Designing a minibinder against a DUF3830 family protein

The target is a DUF3830 family protein from Clostridia, and the sequence used here may be just one domain of it.

Target sequence: MNKIKIMFERGGELTVDLNDRAPETVKRVLEILPLTSTVMHTRWCGREVSMGISTRKFPPLENHTNIVSKFDVTYWRNWEDPRAMPESPAAEAIALYYGPELLRYHDGLIRVNVIGRVRWEQEELLEEIGERIWKRGVEEVRVERI

The site centres on a target loop carrying Arg43, Trp44 and Cys45. Around it lie the helix residues Trp134 to Arg136 and a stretch from Arg104 to His106. The binder, an 85-residue miniprotein, meets this surface with its first helix, several strands and their connecting loops.

Starting binder: GKITVTTEDATVVLDVDDADSESEKDAIKEALGGKDVYILWQRPVPPEDNDNIINQAIMIDDDGDKYYVTVKLDGDDKVITVEKQ

Predicted starting complex, target first:
Amino acid sequence: MNKIKIMFERGGELTVDLNDRAPETVKRVLEILPLTSTVMHTRWCGREVSMGISTRKFPPLENHTNIVSKFDVTYWRNWEDPRAMPESPAAEAIALYYGPELLRYHDGLIRVNVIGRVRWEQEELLEEIGERIWKRGVEEVRVERI
Amino acid sequence: GKITVTTEDATVVLDVDDADSESEKDAIKEALGGKDVYILWQRPVPPEDNDNIINQAIMIDDDGDKYYVTVKLDGDDKVITVEKQ
Repeated sequence: MNKIKIMFERGGELTVDLNDRAPETVKRVLEILPLTSTVMHTRWCGREVSMGISTRKFPPLENHTNIVSKFDVTYWRNWEDPRAMPESPAAEAIALYYGPELLRYHDGLIRVNVIGRVRWEQEELLEEIGERIWKRGVEEVRVERI
Repeated sequence: GKITVTTEDATVVLDVDDADSESEKDAIKEALGGKDVYILWQRPVPPEDNDNIINQAIMIDDDGDKYYVTVKLDGDDKVITVEKQ
């Protein structure tokens, strides 16, 4: 089973078990590791933190949902949204959820590929990281394959 | 500390210790006279580089009106400014 770790600037390291239900997405994420990025709290969209990434080739919708659970790790991109900011370097994102959420957009529901989960044993750390990013702002992260 | 949400017409204040992302959103809605708003786009901002601004967003309401929203740290306080475009 593929695993990654996410190391946060203000301390703490999350382990993510990647699933086999999103194989193209997982492949394209693993290809770009190791990486550094900036994680923000995805404000007003639930208990979500997200980082921008840049895959070499966009994955298709795969193992997707508009309802996420705590511990989920997801991949999102602009799935044909004409209102995307063309100059944004974060046309793609990896998100971590420290609580459940229904993903919504103005005109409908947002779809994400579920690619893995943070280990349930790290629940308290996941919550601390999410809360401190909401409270203190962005953190630099490093992502590596284990 | 306090979270202060300011629009052209209103100010809403929350206690940081009792707040979260959803109560911030509720405060934005209240400051806009009860309008439902949705994220159109948002991005991270490193606070050291940008007057302690930690997030910038464009929100849109059901009428299609857009709002530029910033979140700024001010010591233990947060200031959220909502400006209709």

All structures and binding effects here are predictions, not measurements, and they may be mistaken. Each candidate makes one swap in the binder and is compared with the parent sequence, meaning the best design up to that point.

1. What does Ser21→Pro do in the binder's first helix? The candidate ranks better and becomes the parent sequence. Serine hydrogen-bonds to the backbone of target Trp44, whereas proline rests against target His41 and Trp134. Binder Asp20 also gains a salt bridge with target Arg47. Proline often suits the start of a helix, and its ring may fill this spot well enough to outweigh the lost hydrogen bond.

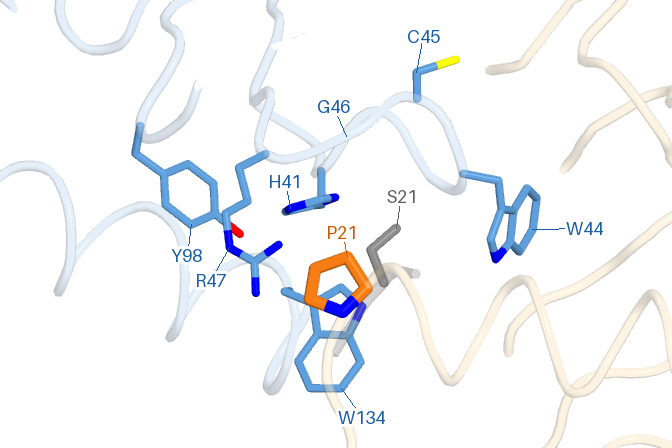
Ser21→Pro near target His41, Trp44, Arg47 and Trp134, with the old side chain in gray, the new one in orange and target residues in blue. These views use one predicted model apiece and draw its polar contacts as dashes; some don't hold up in repeat predictions, and the text doesn't count them.

2. How does Gln42→Arg fare in the loop after strand 3? It ranks worse, so glutamine stays. Glutamine lies against target Met40 and Thr42 and hydrogen-bonds to the backbone of target Arg43. Arginine touches Thr42 and Cys45 and forms salt bridges with target Glu48 and Glu101, but the binder shifts. Despite new contacts from binder Asp18 and Asp20, it loses the Asp20 salt bridge, Pro21's contact with target His41 and Glu24's hydrogen bond to target Trp44. The new charge pairs seem to cost more than they bring.

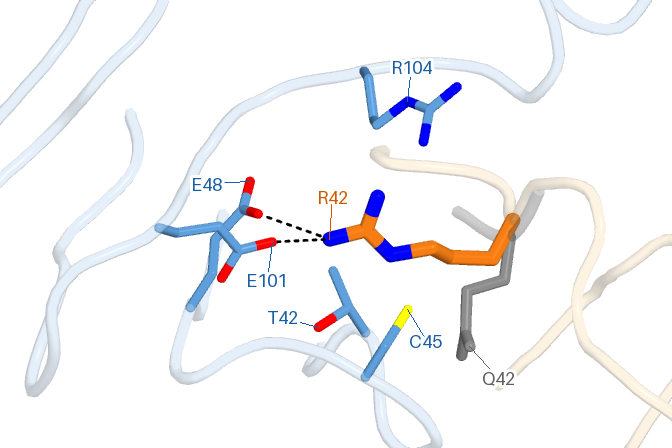
Gln42→Arg near target Thr42, Cys45, Glu48 and Glu101, with the old binder laid onto the new pose.

3. What follows from Lys25→Leu in helix 1? This candidate ranks worse and is dropped. Both side chains lie against target Trp44, and elsewhere binder Gln42 merely moves its backbone hydrogen bond from target Arg43 to Thr42. The contacts do not explain the decline.

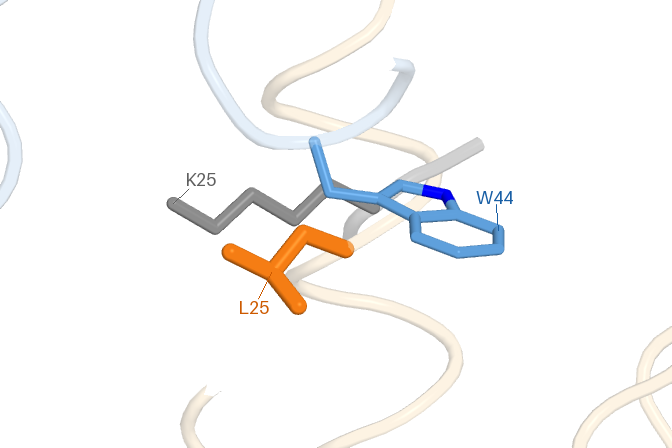
Lys25→Leu beside target Trp44.

4. What happens with Ala19→Leu, in the loop before helix 1? The design ranks worse, and alanine is kept. Either residue touches target Trp134. With leucine, binder Ile54 gains contact with target Arg136, but binder Asp20 loses its salt bridge to target Arg47 and binder Ile39 leaves target Cys45. The extra bulk may disturb how the neighbouring residues sit.

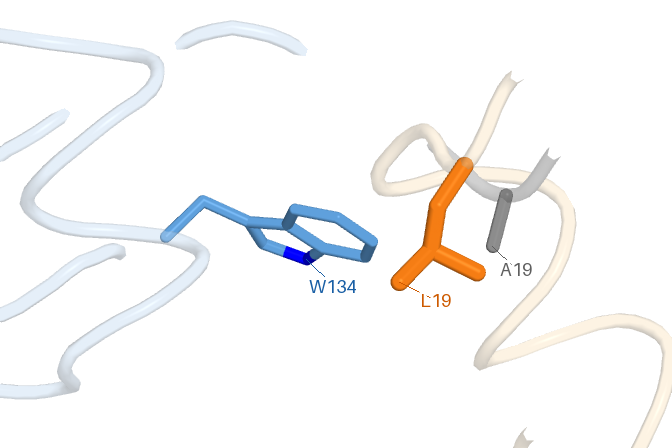
Ala19→Leu beside target Trp134.

5. How does the design respond to Glu24→Asn in helix 1? It ranks far worse, and the swap is discarded. Glutamate forms a salt bridge with target Arg43, hydrogen-bonds to target Trp44 and lies against target Trp134. With asparagine, the binder has no reliably predicted placement, so there are no new contacts to read. Being shorter and neutral, asparagine probably cannot replace an acidic group that ties these target residues together.

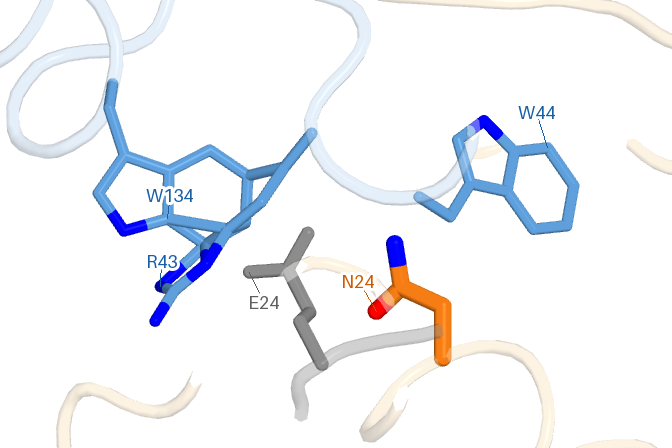
Glu24→Asn with target Arg43, Trp44 and Trp134.

6. What is the effect of Leu73→Ala on strand 5? The result ranks worse, so leucine remains. Leucine leans on target Arg136, while alanine makes no consistent contact with the target. Binder Gln42 again moves its hydrogen bond to the backbone of target Thr42. The smaller side chain may give up useful packing, either against arginine's long stem or within the binder itself.

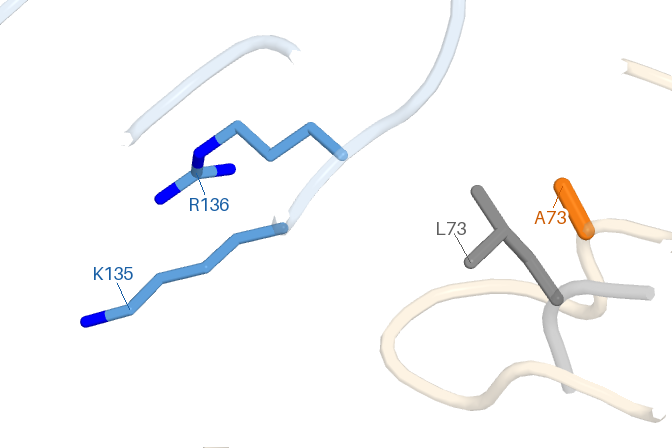
Leu73→Ala near target Lys135 and Arg136.

7. Where does Lys78→Tyr, on strand 6, leave the design? It ranks better, and tyrosine is carried forward. Lysine hydrogen-bonds to the backbone of target Trp134 but holds a positive charge close to target Arg43. Tyrosine lies along target Lys135 and hydrogen-bonds to its backbone. Removing the repulsion while keeping a backbone bond is a plausible cause. Other contacts adjust too: binder Asp20 settles against target Arg47, and binder Ile54 replaces Leu73 against target Arg136.

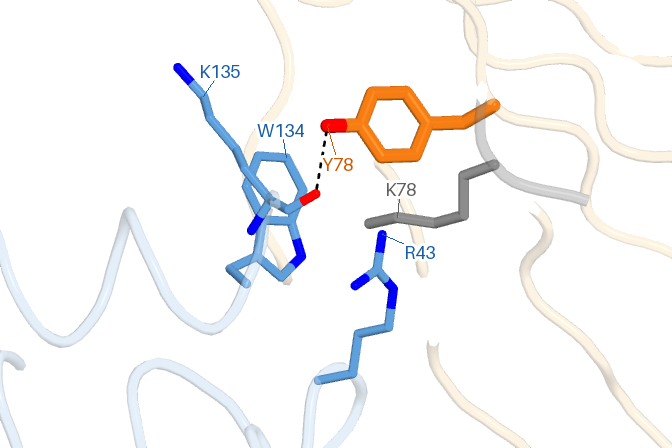
Lys78→Tyr among target Arg43, Trp134 and Lys135.

8. What comes of Ile28→Met in helix 1? The candidate ranks about the same, so the parent sequence stands. Both residues rest on target Trp44. The broad indole ring appears to accept a branched or a flexible nonpolar partner here.

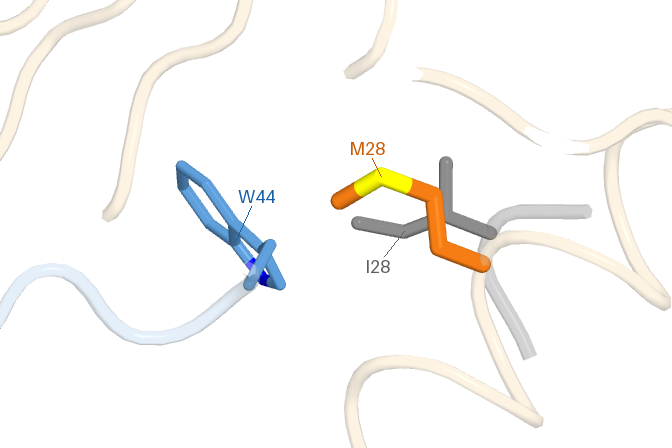
Ile28→Met beside target Trp44.

9. How does Pro46→Lys play out in the loop after strand 3? This swap ranks better and joins the parent sequence. Proline only grazes target Val138, whereas lysine reaches target Glu140 and forms a salt bridge. The gain probably comes from giving a lightly used position an oppositely charged partner, with no other contact lost.

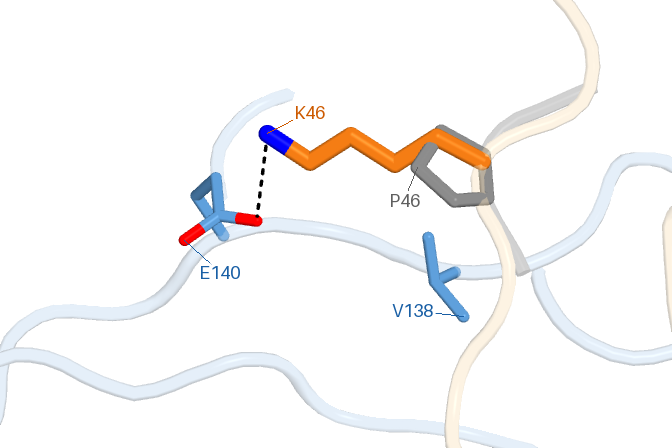
Pro46→Lys near target Val138 and Glu140.

10. What does Asp61→Leu do on strand 4? The ranking is essentially unchanged, and aspartate stays. Neither residue makes a lasting contact with the target, which probably explains why trading a charge for a nonpolar group matters so little. Binder Asp20 loses its packing against target Arg47 without evident cost.

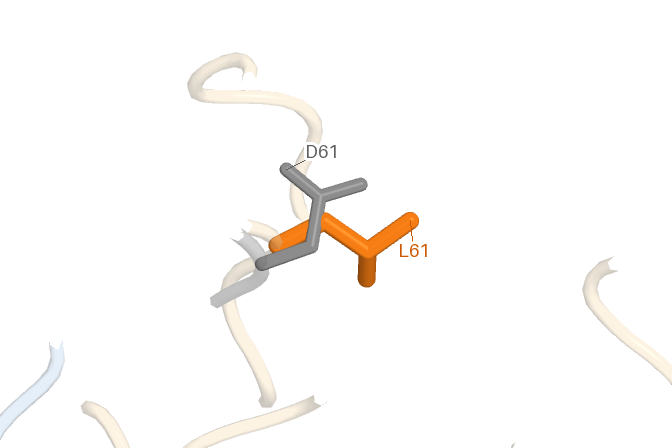
Asp61→Leu, with no target residue close enough to be drawn.

11. How does Tyr38→Pro fare on strand 3? It ranks level with the parent sequence and is not adopted. Tyrosine spans target Arg104, Tyr105 and His106, while proline touches only His106. Binder Gln42 gains a hydrogen bond to the backbone of target His41, but several contacts go, including binder Lys25's bond to the backbone of target Trp44. The contacts leave it unclear why these losses cost so little.

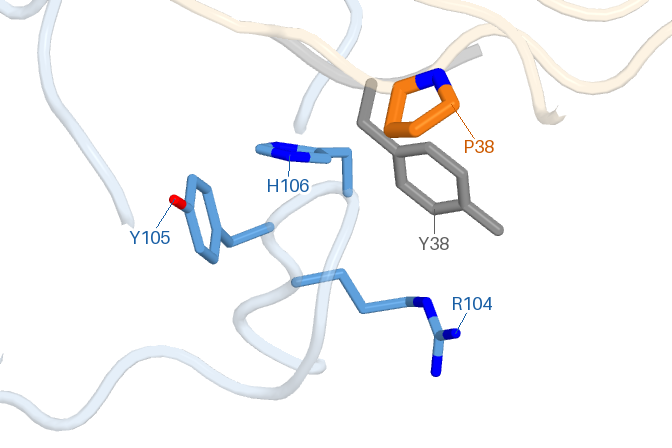
Tyr38→Pro beside target Arg104, Tyr105 and His106.

12. What happens with Ile39→Phe, also on strand 3? There is no real change in rank, so isoleucine is retained. Isoleucine touches target Trp44 and Cys45, and phenylalanine keeps only Cys45. Binder Gln42 gains the backbone bond to target His41, while binder Pro21 leaves target Gly46 and binder Trp41 leaves target Glu87 and Ser88. The larger ring seems to be accommodated without adding anything.

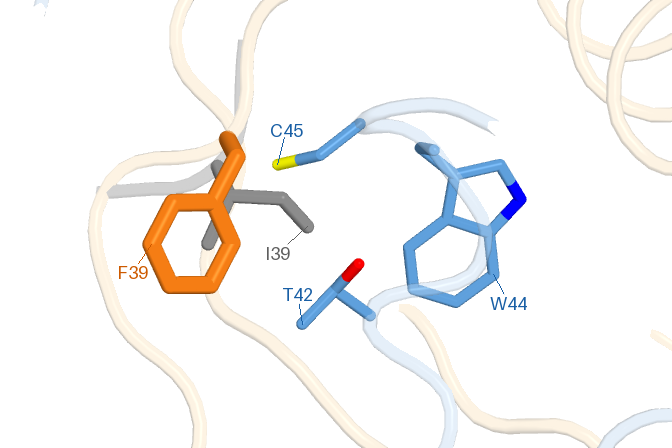
Ile39→Phe near target Thr42, Trp44 and Cys45.

13. What is the effect of Lys25→Ile in helix 1? The two designs rank about equally, and lysine stays. In this parent sequence, lysine both lies against target Trp44 and hydrogen-bonds to its backbone. Isoleucine keeps only the packing, while binder Gln42 gains the bond to target His41 and binder Asp20 loses packing on target Arg47. Lysine's charge therefore looks dispensable. Leucine ranked worse here in an earlier parent sequence, and the contacts do not account for the difference.

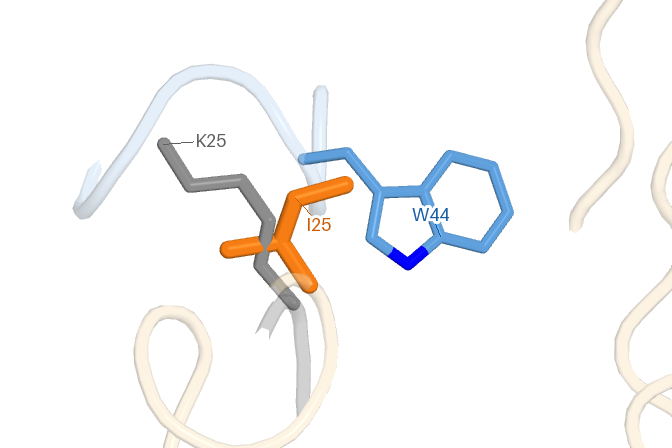
Lys25→Ile beside target Trp44.

14. What follows from Lys46→Arg in the loop after strand 3? Arginine ranks much like lysine, which is kept. It preserves the salt bridge with target Glu140, adds one with target Glu9, and lies against target Val138 and Glu140. A positive charge within reach of Glu140 seems to be what counts, since the extra contacts bring no further gain.

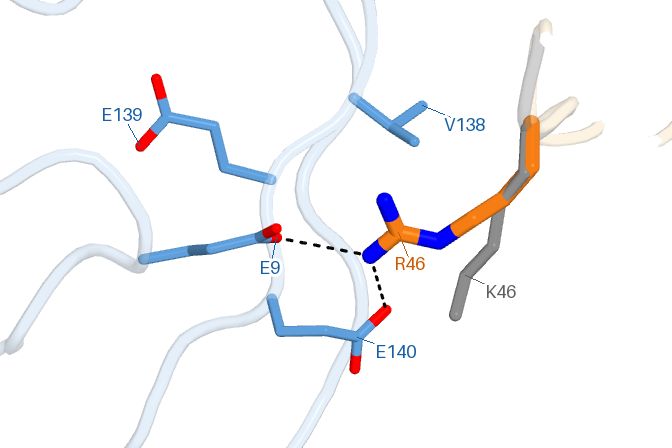
Lys46→Arg near target Glu9, Val138 and Glu140.

15. How does the design respond to Arg43→Phe in that same binder loop? Its rank holds steady, and the swap is not kept. The binder's arginine rests on target Pro89, whereas phenylalanine only brushes target Met40. Binder Trp41 also loses contact with target Glu87. Neither lost contact appears to contribute much to predicted binding.

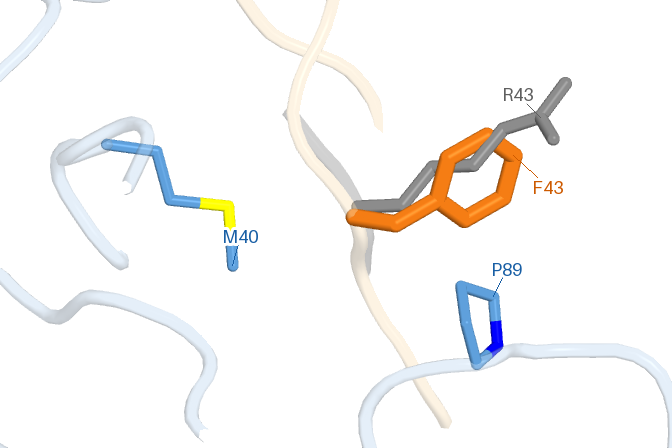
Binder Arg43→Phe near target Met40 and Pro89.

16. What comes of Arg43→Gln at this binder position? It too ranks about the same, leaving arginine in place. Glutamine keeps the contact with target Pro89, though binder Trp41 lets go of target Ser88. With charged, aromatic and neutral polar residues all faring alike, the position seems to ask little of its side chain.

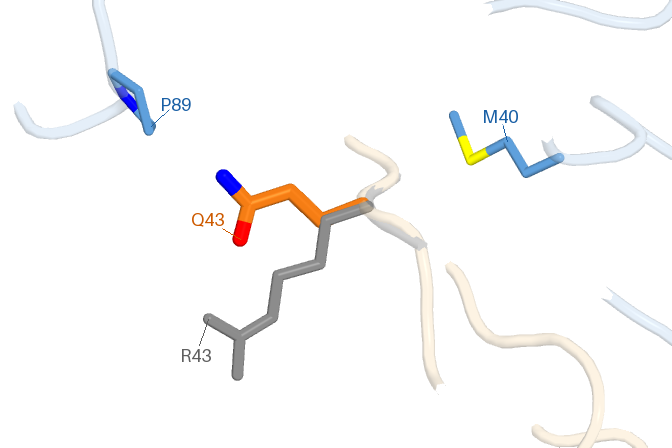
Binder Arg43→Gln near target Met40 and Pro89.

17. What does Ile39→Glu do on strand 3? The candidate ranks on a par with the parent sequence, which stands. Like phenylalanine, glutamate stays against target Cys45 and gives up isoleucine's contact with target Trp44. This suggests that the position needs neither that contact nor a nonpolar side chain.

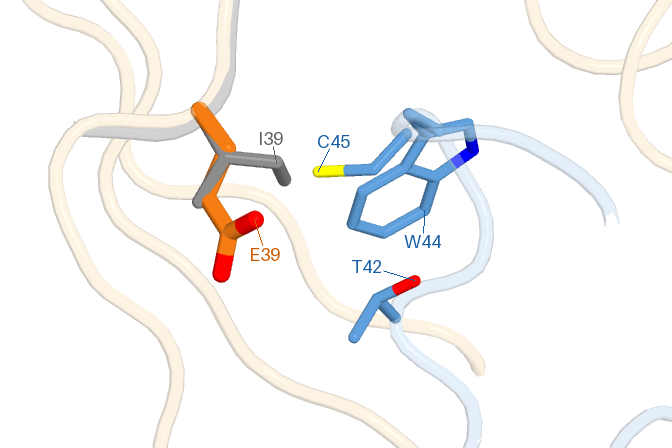
Ile39→Glu near target Thr42, Trp44 and Cys45.

The best design overall is candidate 9, which combines Ser21→Pro, Lys78→Tyr and Pro46→Lys. It ranks far better than the starting binder, and its interface is predicted with confidence.

Final binder: GKITVTTEDATVVLDVDDADPESEKDAIKEALGGKDVYILWQRPVKPEDNDNIINQAIMIDDDGDKYYVTVKLDGDDYVITVEKQ

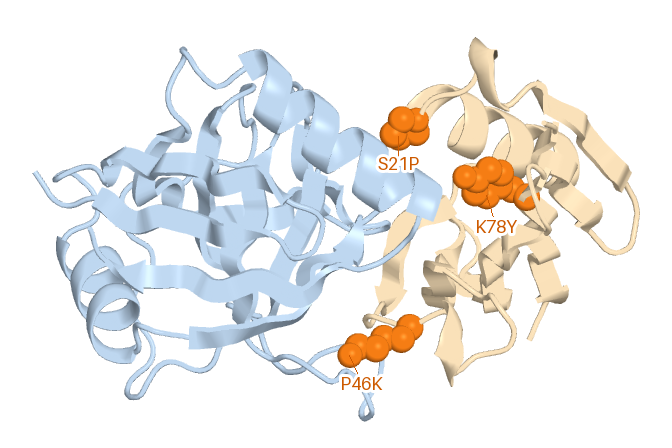
The final complex, with the target in pale blue, the binder in pale orange and the side chains that differ from the start as orange spheres.

So what does this target want from a binder? The predictions favor an interface built around target Arg43 and Trp44. Binder Glu24 engages both, and its long acidic side chain looks especially worth preserving. Binder Lys25, Ile28, Ala57, Met59, Val69 and Val71 surround Trp44 with largely nonpolar surface, although most of these positions are untested.

Around that centre, the predictions favor proline at binder position 21, against target Trp134, with neighbouring Asp20 paired to target Arg47. They favor tyrosine over lysine at position 78, along target Lys135, and a positive side chain, lysine or arginine, at position 46, facing target Glu140. Binder positions 28, 38, 39, 43 and 61 tolerate the swaps tried.

The predictions argue against a short neutral residue at binder position 24, leucine at 19 or 25, alanine at 73, and arginine at 42, whose new salt bridges come with a displaced binder. They also suggest keeping positive charge away from target Arg43, and favor new contacts that leave the central ones intact.